Student: The target is a DprA winged helix domain-containing protein from the Terrabacteria group: MYIMLTKCEFGWTEDEMKRVKEDWRAGVPIEETAAALERPALEVFLLIVDLCERGILKERKGSIYGDKAKCG

The starting binder is an antibody Fv: VH: EVKLQQSGAELVKPGASVKLSCTASGFTLTNITIHWVKQRPGQGLEWIGRIFTAYGDIKYDPKFQGKATITVDMYSNIAYLRLTSLTSEDTAVYYCGRWSQAGTGNLWGAGTTVTVSS VL: DIELTQSPSSVPVTLGESVSISCRSSTSLQYTPSRNYLYWFLQRPGQSPQLLIYYASNRASGVSDRFSGSGSGTDFTLRISRVEAGDFGVYYCLQDRGLPLTFGSGTKLEIK

A model of the two together, with the target as the first chain:
Amino acid sequence: MYIMLTKCEFGWTEDEMKRVKEDWRAGVPIEETAAALERPALEVFLLIVDLCERGILKERKGSIYGDKAKCG
Amino acid sequence: EVKLQQSGAELVKPGASVKLSCTASGFTLTNITIHWVKQRPGQGLEWIGRIFTAYGDIKYDPKFQGKATITVDMYSNIAYLRLTSLTSEDTAVYYCGRWSQAGTGNLWGAGTTVTVSS
Amino acid sequence: DIELTQSPSSVPVTLGESVSISCRSSTSLQYTPSRNYLYWFLQRPGQSPQLLIYYASNRASGVSDRFSGSGSGTDFTLRISRVEAGDFGVYYCLQDRGLPLTFGSGTKLEIK
Repeated sequence: MYIMLTKCEFGWTEDEMKRVKEDWRAGVPIEETAAALERPALEVFLLIVDLCERGILKERKGSIYGDKAKCG
Repeated sequence: EVKLQQSGAELVKPGASVKLSCTASGFTLTNITIHWVKQRPGQGLEWIGRIFTAYGDIKYDPKFQGKATITVDMYSNIAYLRLTSLTSEDTAVYYCGRWSQAGTGNLWGAGTTVTVSS
Repeated sequence: DIELTQSPSSVPVTLGESVSISCRSSTSLQYTPSRNYLYWFLQRPGQSPQLLIYYASNRASGVSDRFSGSGSGTDFTLRISRVEAGDFGVYYCLQDRGLPLTFGSGTKLEIK
């Protein structure tokens, strides 16, 4: 039997979820959100999938790559 | 105990190079942000750069481009700052610090004093 | 580079008093109404810095509620209530809105 994602942490605080939702809607690449939260990009992606399945988020242009990068 | 252990003081000659270490204990350098900060004697804090360890995303202050190199050895759990072509302007205490943009982490090494003298 | 101007450069304070210190940015640090990329650090004499406040007003884990951050955009304030002996040192603001990250020049809190 193969069990996927055994190394992932699935717990999210309200502040973390707020950041992920805001960045997703703003077109920020998920790797930048991951860096800001000190969470693996995979865990950010899984949260986005869960929130999309619940109807809280919707698909966006640019998907995980987004269409806006933090100015730097 | 969770800590960042920095290497000992360095006395070096002008023109030389030095590699400062910052060893994580009680946690791994996985998916975290490590910053390097310079403080010259009697002066304020100066940001050198940072690394997010998941995929080696490194950012430098342009003033330190070519002077400083930030690396991480995930096997040994050590972050490094390499300084090259040392001058008296590089005489300072160098800190490693863990904090993220979202306010996770608040952990600092004790600093490494680098003294450049002829 | 984004310039941070701190004032005053030093302030003498008696134990138990309250004090406010200021940080002004050359450009807006606001990303959203609730998210300003302004941070406050304290460096006690002979010690490394420590994070006190992130996002202008959020206390870092383990930081006393005597520390309170406020402000948005370009003007920010750190308030320290009932100053204790451990509060003396140099306070720095830091911005993470733009690269490179920059510190303010510091405000020294010293015993009166």

How does it sit on the target?

Tutor: All structures and outcomes here come from computational predictions, not measurements. HC and LC are the binder's heavy and light chains, each numbered sequentially rather than by an antibody scheme.

The HC surrounds Glu38, in a target loop. HC Arg98 forms a salt bridge with it, while HC Thr104 and the backbone of HC Thr33 supply hydrogen bonds. Nearby, HC Phe52 rests on the target's helical Ala34 and Ala35. The LC reaches target Arg19, Glu22, Asp23 and Lys70.

Student: Can you tell me whether HC Y55I improves or worsens binding?

Tutor: It is predicted to worsen it. HC Tyr55, in CDR-H2, lies against target Glu31, and with isoleucine the binder has no reliable placement. A shorter, branched side chain may be a poor substitute for the flat ring.

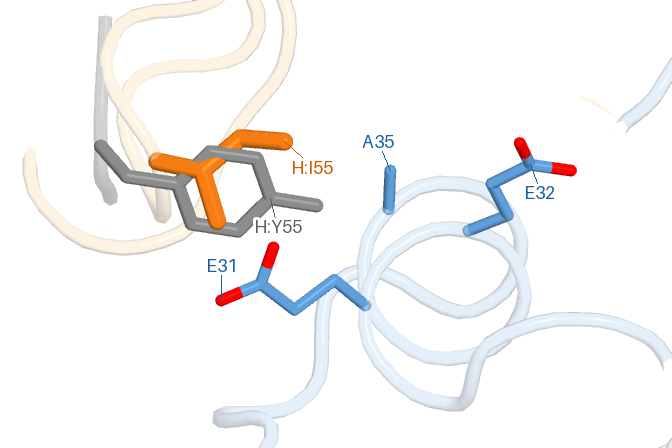
HC Y55I is overlaid on the earlier pose near target Glu31, Glu32 and Ala35, with the old side chain gray, the new one orange and target residues blue. Each close-up shows one of several predicted models, with close polar atoms joined by dashes; the text goes by what most predictions agree on, which may be fewer bonds.

Student: Tell me whether LC T32Y affects binding.

Tutor: It seems to: predicted binding weakens. LC Thr32, in CDR-L1, only grazes target Glu22. Tyrosine may be too bulky there, but the variant's pose is too uncertain to confirm that.

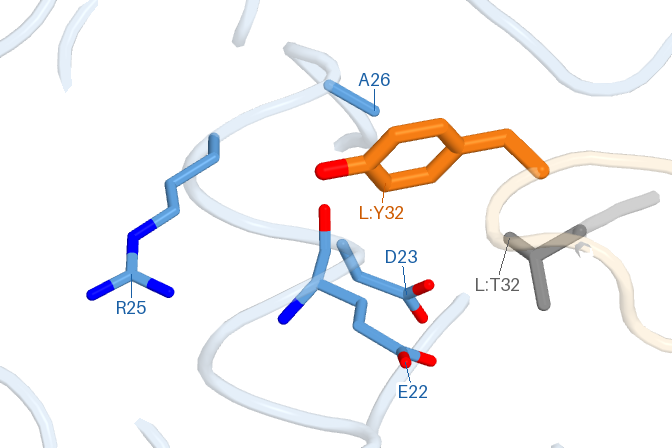
LC T32Y is overlaid on the earlier pose near target Glu22, Asp23, Arg25 and Ala26.

Student: Can the HC Q101R variant out-bind the parent sequence, our best so far?

Tutor: No, it is predicted to fall short. HC Gln101, in CDR-H3, hydrogen-bonds to target Arg19 and touches Ala36. The variant finds no convincing pose, perhaps because a neutral partner for Arg19 becomes another positive charge.

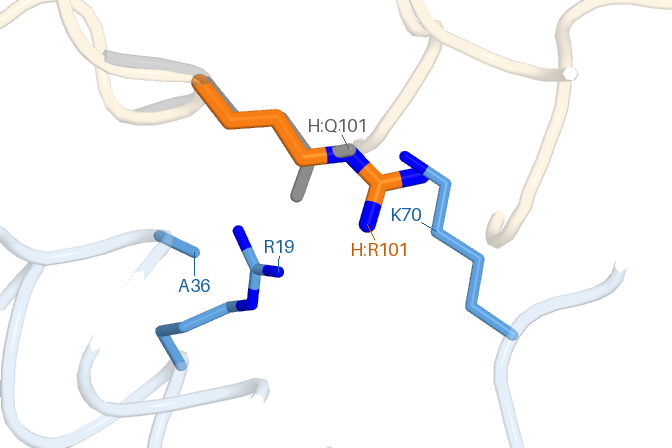
HC Q101R is overlaid on the earlier pose near target Arg19, Ala36 and Lys70.

Student: Does HC N31D improve or worsen binding?

Tutor: It worsens predicted binding. HC Asn31, in CDR-H1, leans on target Pro40. Aspartate has a similar shape with a negative charge, but no dependable pose emerges, so the cause is unclear.

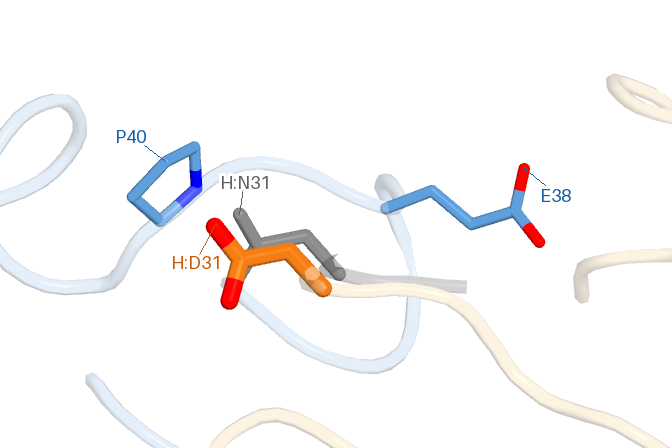
HC N31D is overlaid on the earlier pose near target Glu38 and Pro40.

Student: Does LC R35G affect binding?

Tutor: It doesn't appear to in the predictions, so the parent sequence stays. LC Arg35, in CDR-L1, forms salt bridges with target Glu22 and Asp23 but presses against the like-charged Arg19. Glycine gives up all of this, while LC Tyr31 gains contacts with target Glu32 and Lys68. The gains and losses may cancel.

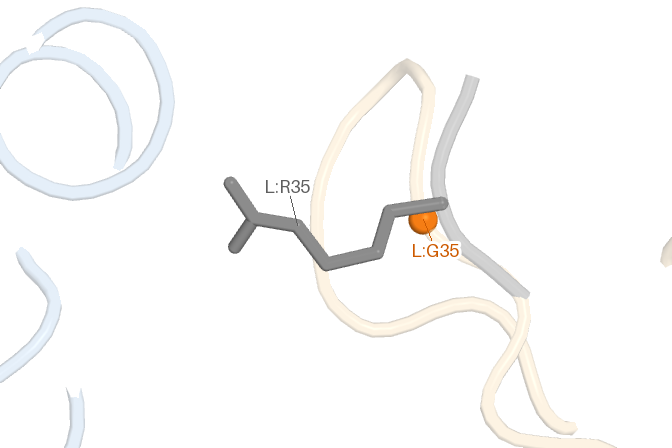
LC R35G is shown with the old binder laid onto the new pose.

Student: Can the LC R35Y variant out-bind the parent sequence?

Tutor: Yes, by a large predicted margin, and it becomes the parent sequence. LC Tyr35 lies against target Arg19 and Glu22 and hydrogen-bonds to the Arg19 backbone. Glycine also removes the repulsion and brings the same LC Tyr31 contacts, so the advantage probably comes from tyrosine's own packing and hydrogen bond.

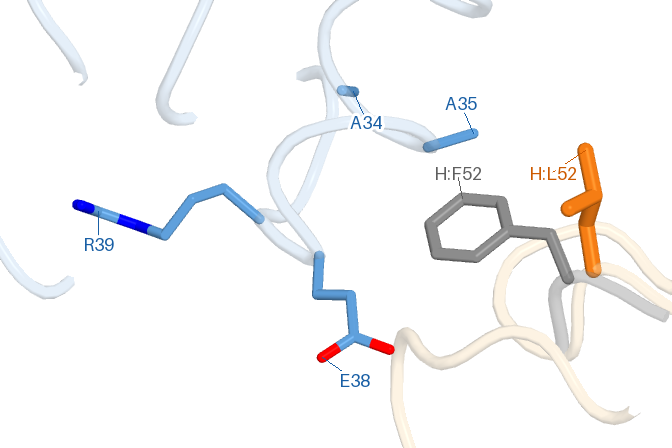
HC F52L is shown near target Ala34, Ala35, Glu38 and Arg39.

Student: That figure is HC F52L, which comes before LC R35Y. Does it improve or worsen binding relative to the starting design?

Tutor: It is predicted to worsen it, and it is not carried forward. HC Phe52, in CDR-H2, covers target Ala34 and Ala35, and the leucine variant cannot be placed reliably. Those small side chains leave a shallow surface that may suit a flat ring better than a branched one.

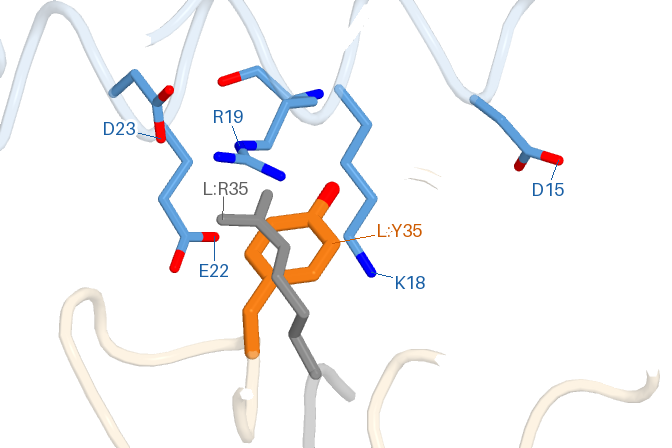
LC R35Y is shown near target Lys18, Arg19, Glu22 and Asp23.

Student: With LC R35Y in place, tell me whether combining HC N31H, LC Y31Q and LC Y37D affects binding.

Tutor: It seems to: predicted binding weakens sharply. In the parent sequence, HC Asn31 touches target Pro40, and LC Tyr37 hydrogen-bonds to target Arg19. LC Tyr31 contacts target Val28, Glu32, Lys68 and Lys70. The variant has no trustworthy pose. Losing both CDR-L1 rings may be costly, but no single change can be blamed.

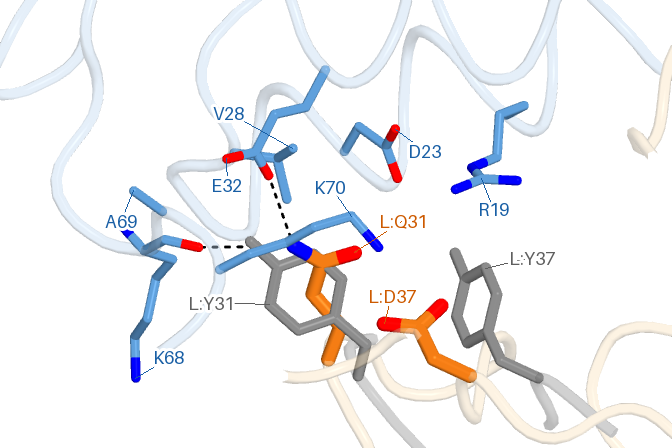
LC Y31Q and LC Y37D are shown near target Arg19, Val28, Glu32, Lys68 and Lys70.

Student: Can the HC T33N variant out-bind the parent sequence?

Tutor: Yes, it is predicted to, and the change is kept. HC Thr33, in CDR-H1, holds target Glu38 through its backbone alone. Asparagine preserves that bond and adds side-chain hydrogen bonds to Glu38 and the backbone of target Ala35, plausibly tying loop and helix together. Elsewhere, LC Tyr31 rearranges its hydrogen bonds, and HC Arg50 is no longer close to the like-charged target Lys70, which may also help.

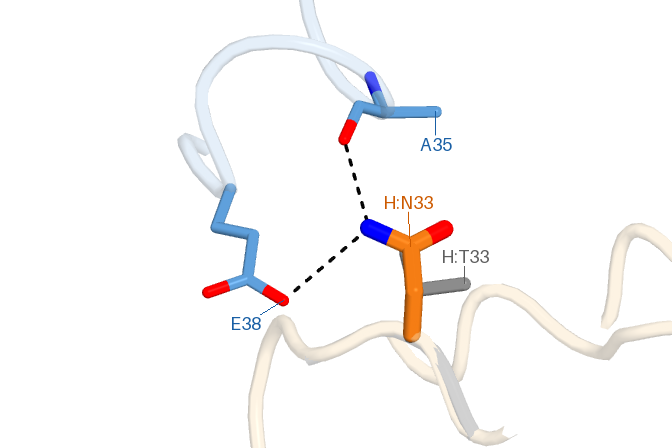
HC T33N is shown near target Ala35 and Glu38.

Student: Can you tell me whether HC F52S improves or worsens binding?

Tutor: It worsens modelled binding. The ring of HC Phe52 now covers target Ala34, Ala35 and Glu38, whereas serine hardly reaches Ala35. The side-chain bond from HC Asn33 to target Glu38 disappears too, as do some LC contacts. As with leucine, the likely problem is the loss of a broad packing surface.

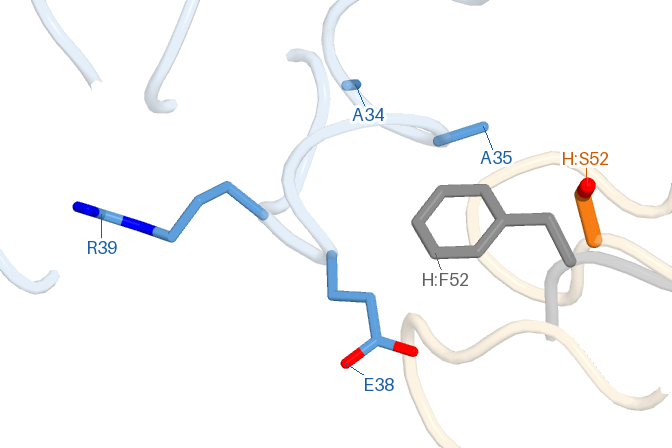
HC F52S is shown near target Ala34, Ala35, Glu38 and Arg39.

Student: Do HC A54Y, LC Y37L and LC G98S together affect binding?

Tutor: They seem to: predicted binding improves, and all three enter the parent sequence. In CDR-H2, HC Tyr54 reaches target Pro40, where alanine has no stable contact. LC Leu37 only brushes target Arg19, against which the tyrosine rests. In CDR-L3, LC Ser98 loses glycine's faint contact with target Cys71 and Gly72. LC Tyr35 gains packing against target Lys18, while LC Tyr31 loses contacts. This mixture doesn't reveal which change helps.

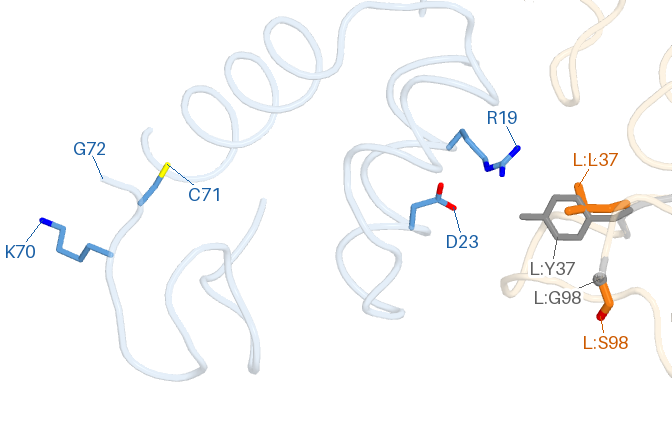
LC Y37L and LC G98S are shown near target Arg19, Asp23, Lys70, Cys71 and Gly72.

Student: Can a variant with HC N31H, HC F52Y and HC Q101R out-bind the parent sequence?

Tutor: No, it is predicted to fall far short. HC His31 still touches target Pro40. HC Tyr52 keeps target Ala35 and bonds to the Arg39 backbone, but loses the packing against Ala34 and Glu38. HC Arg101 trades the hydrogen bond to target Arg19 for a salt bridge with Glu32, and LC Thr32 lets go of target Glu22. HC Q101R is a suspect, given its earlier result alone, but the effects can't be separated here.

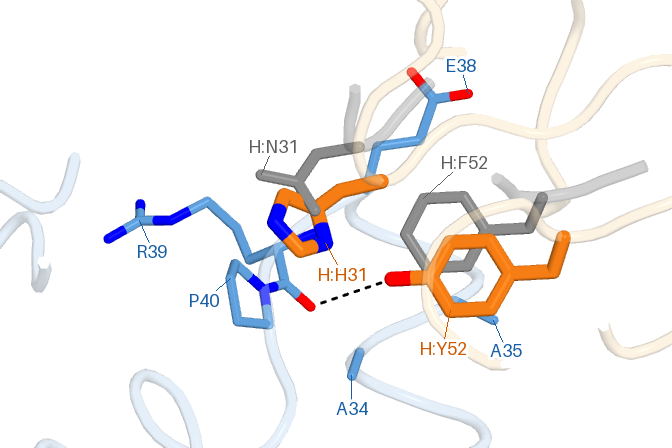
HC F52Y and HC N31H are shown near target Ala34, Ala35, Glu38, Arg39 and Pro40.

Student: Does HC Y54A improve or worsen binding?

Tutor: Neither; the prediction looks neutral, and tyrosine stays. Returning to alanine removes the contact with target Pro40 at no evident cost. The earlier three-change gain therefore probably comes from LC Y37L, LC G98S or both.

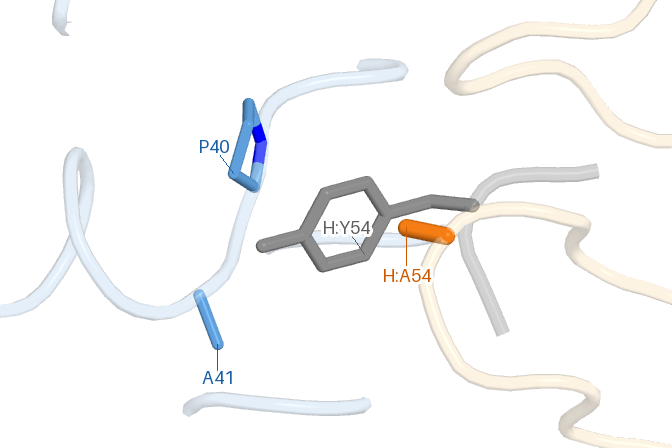
HC Y54A is shown near target Pro40 and Ala41.

Student: Tell me whether HC N31D affects binding in the current parent sequence.

Tutor: It isn't predicted to, so asparagine stays. Both residues rest on target Pro40, and LC Leu99 gains a contact with target Gly72. The same change hurts the starting design, so its effect seems to depend on context. Perhaps the revised interface tolerates it more easily.

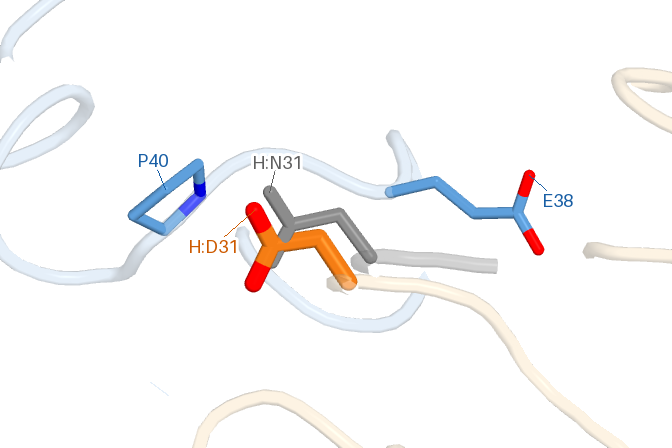
HC N31D is shown near target Glu38 and Pro40.

Student: Can the HC A102T variant out-bind the parent sequence?

Tutor: No, its computed binding falls short. HC Ala102, in CDR-H3, makes a backbone-to-backbone hydrogen bond with target Ala36 and touches Leu37. Threonine keeps the Leu37 contact, but that bond is lost, along with the one from HC Ser100 to the same target backbone. The larger, branched side chain probably stops the loop from lying close.

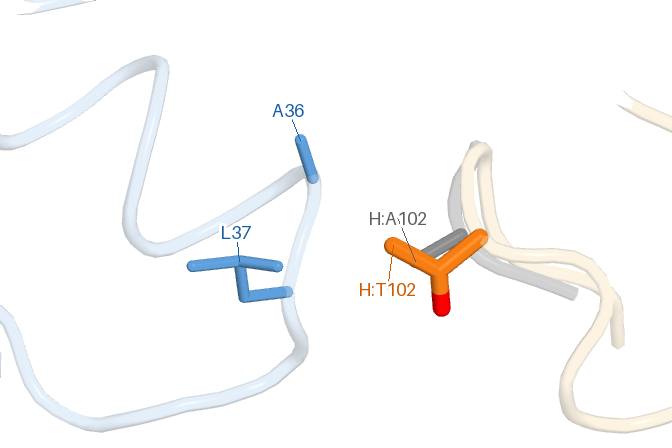
HC A102T is shown near target Ala36 and Leu37.

Student: Does HC N31T improve or worsen binding?

Tutor: Neither; predicted binding is about the same, and the change isn't kept. Threonine touches target Arg39 as well as Pro40, and LC Ser98 picks up target Cys71. Extra contacts don't necessarily make a better design.

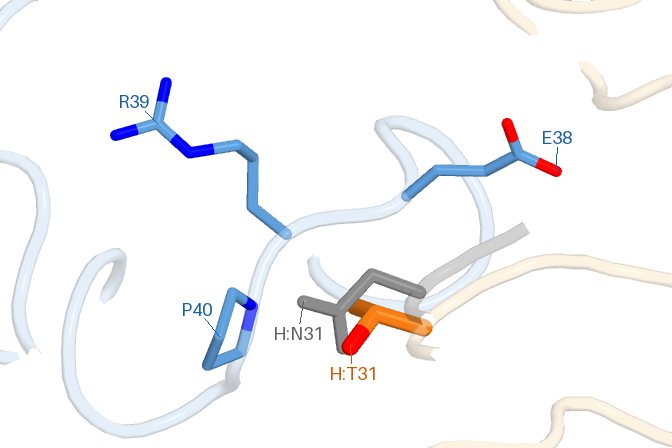
HC N31T is shown near target Glu38, Arg39 and Pro40.

Student: Does HC Y55F affect binding?

Tutor: It doesn't appear to in the predictions, so the parent sequence stands. Phenylalanine lies against target Glu31 and Ala41 just as tyrosine does. Together with isoleucine's poorer result in the starting design, this suggests that the ring matters more than the hydroxyl.

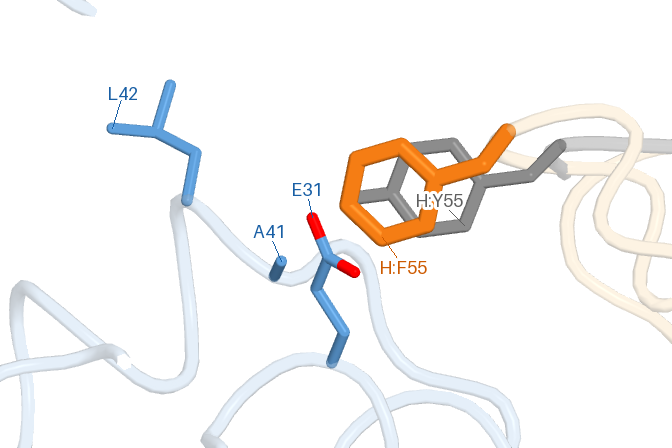
HC Y55F is shown near target Glu31, Ala41 and Leu42.

Student: Which design is best overall?

Tutor: The one carrying HC T33N, HC A54Y, LC R35Y, LC Y37L and LC G98S. It is predicted to bind far better than the start, with a confidently modelled interface. Its sequence is: VH: EVKLQQSGAELVKPGASVKLSCTASGFTLTNINIHWVKQRPGQGLEWIGRIFTYYGDIKYDPKFQGKATITVDMYSNIAYLRLTSLTSEDTAVYYCGRWSQAGTGNLWGAGTTVTVSS VL: DIELTQSPSSVPVTLGESVSISCRSSTSLQYTPSYNLLYWFLQRPGQSPQLLIYYASNRASGVSDRFSGSGSGTDFTLRISRVEAGDFGVYYCLQDRSLPLTFGSGTKLEIK

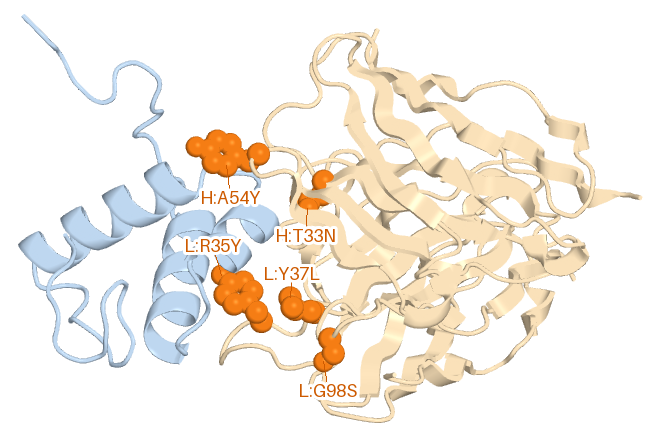
The final complex shows the target in pale blue and the binder in pale orange, with side chains that differ from the start as orange spheres.

Student: What does this target want from a binder?

Tutor: The predictions favor a polar network around target Glu38, with a positive charge from HC Arg98 and hydrogen bonds from HC Asn33 and Thr104, though only position 33 of these is varied. Beside it, they favor phenylalanine at HC 52 over the target's alanines, an aromatic ring at HC 55, and a small residue at HC 102 that lets the backbones meet.

Around target Arg19, they favor neutral hydrogen-bonding partners, above all tyrosine at LC 35, along with glutamine at HC 101. LC Leu37 and Ser98 are supported only as a pair. HC 31 and 54 look tolerant of the single changes made in the final design.

They argue against arginine near target Arg19, leucine or serine at HC 52, added bulk at HC 102 and, at least in the starting design, tyrosine at LC 32.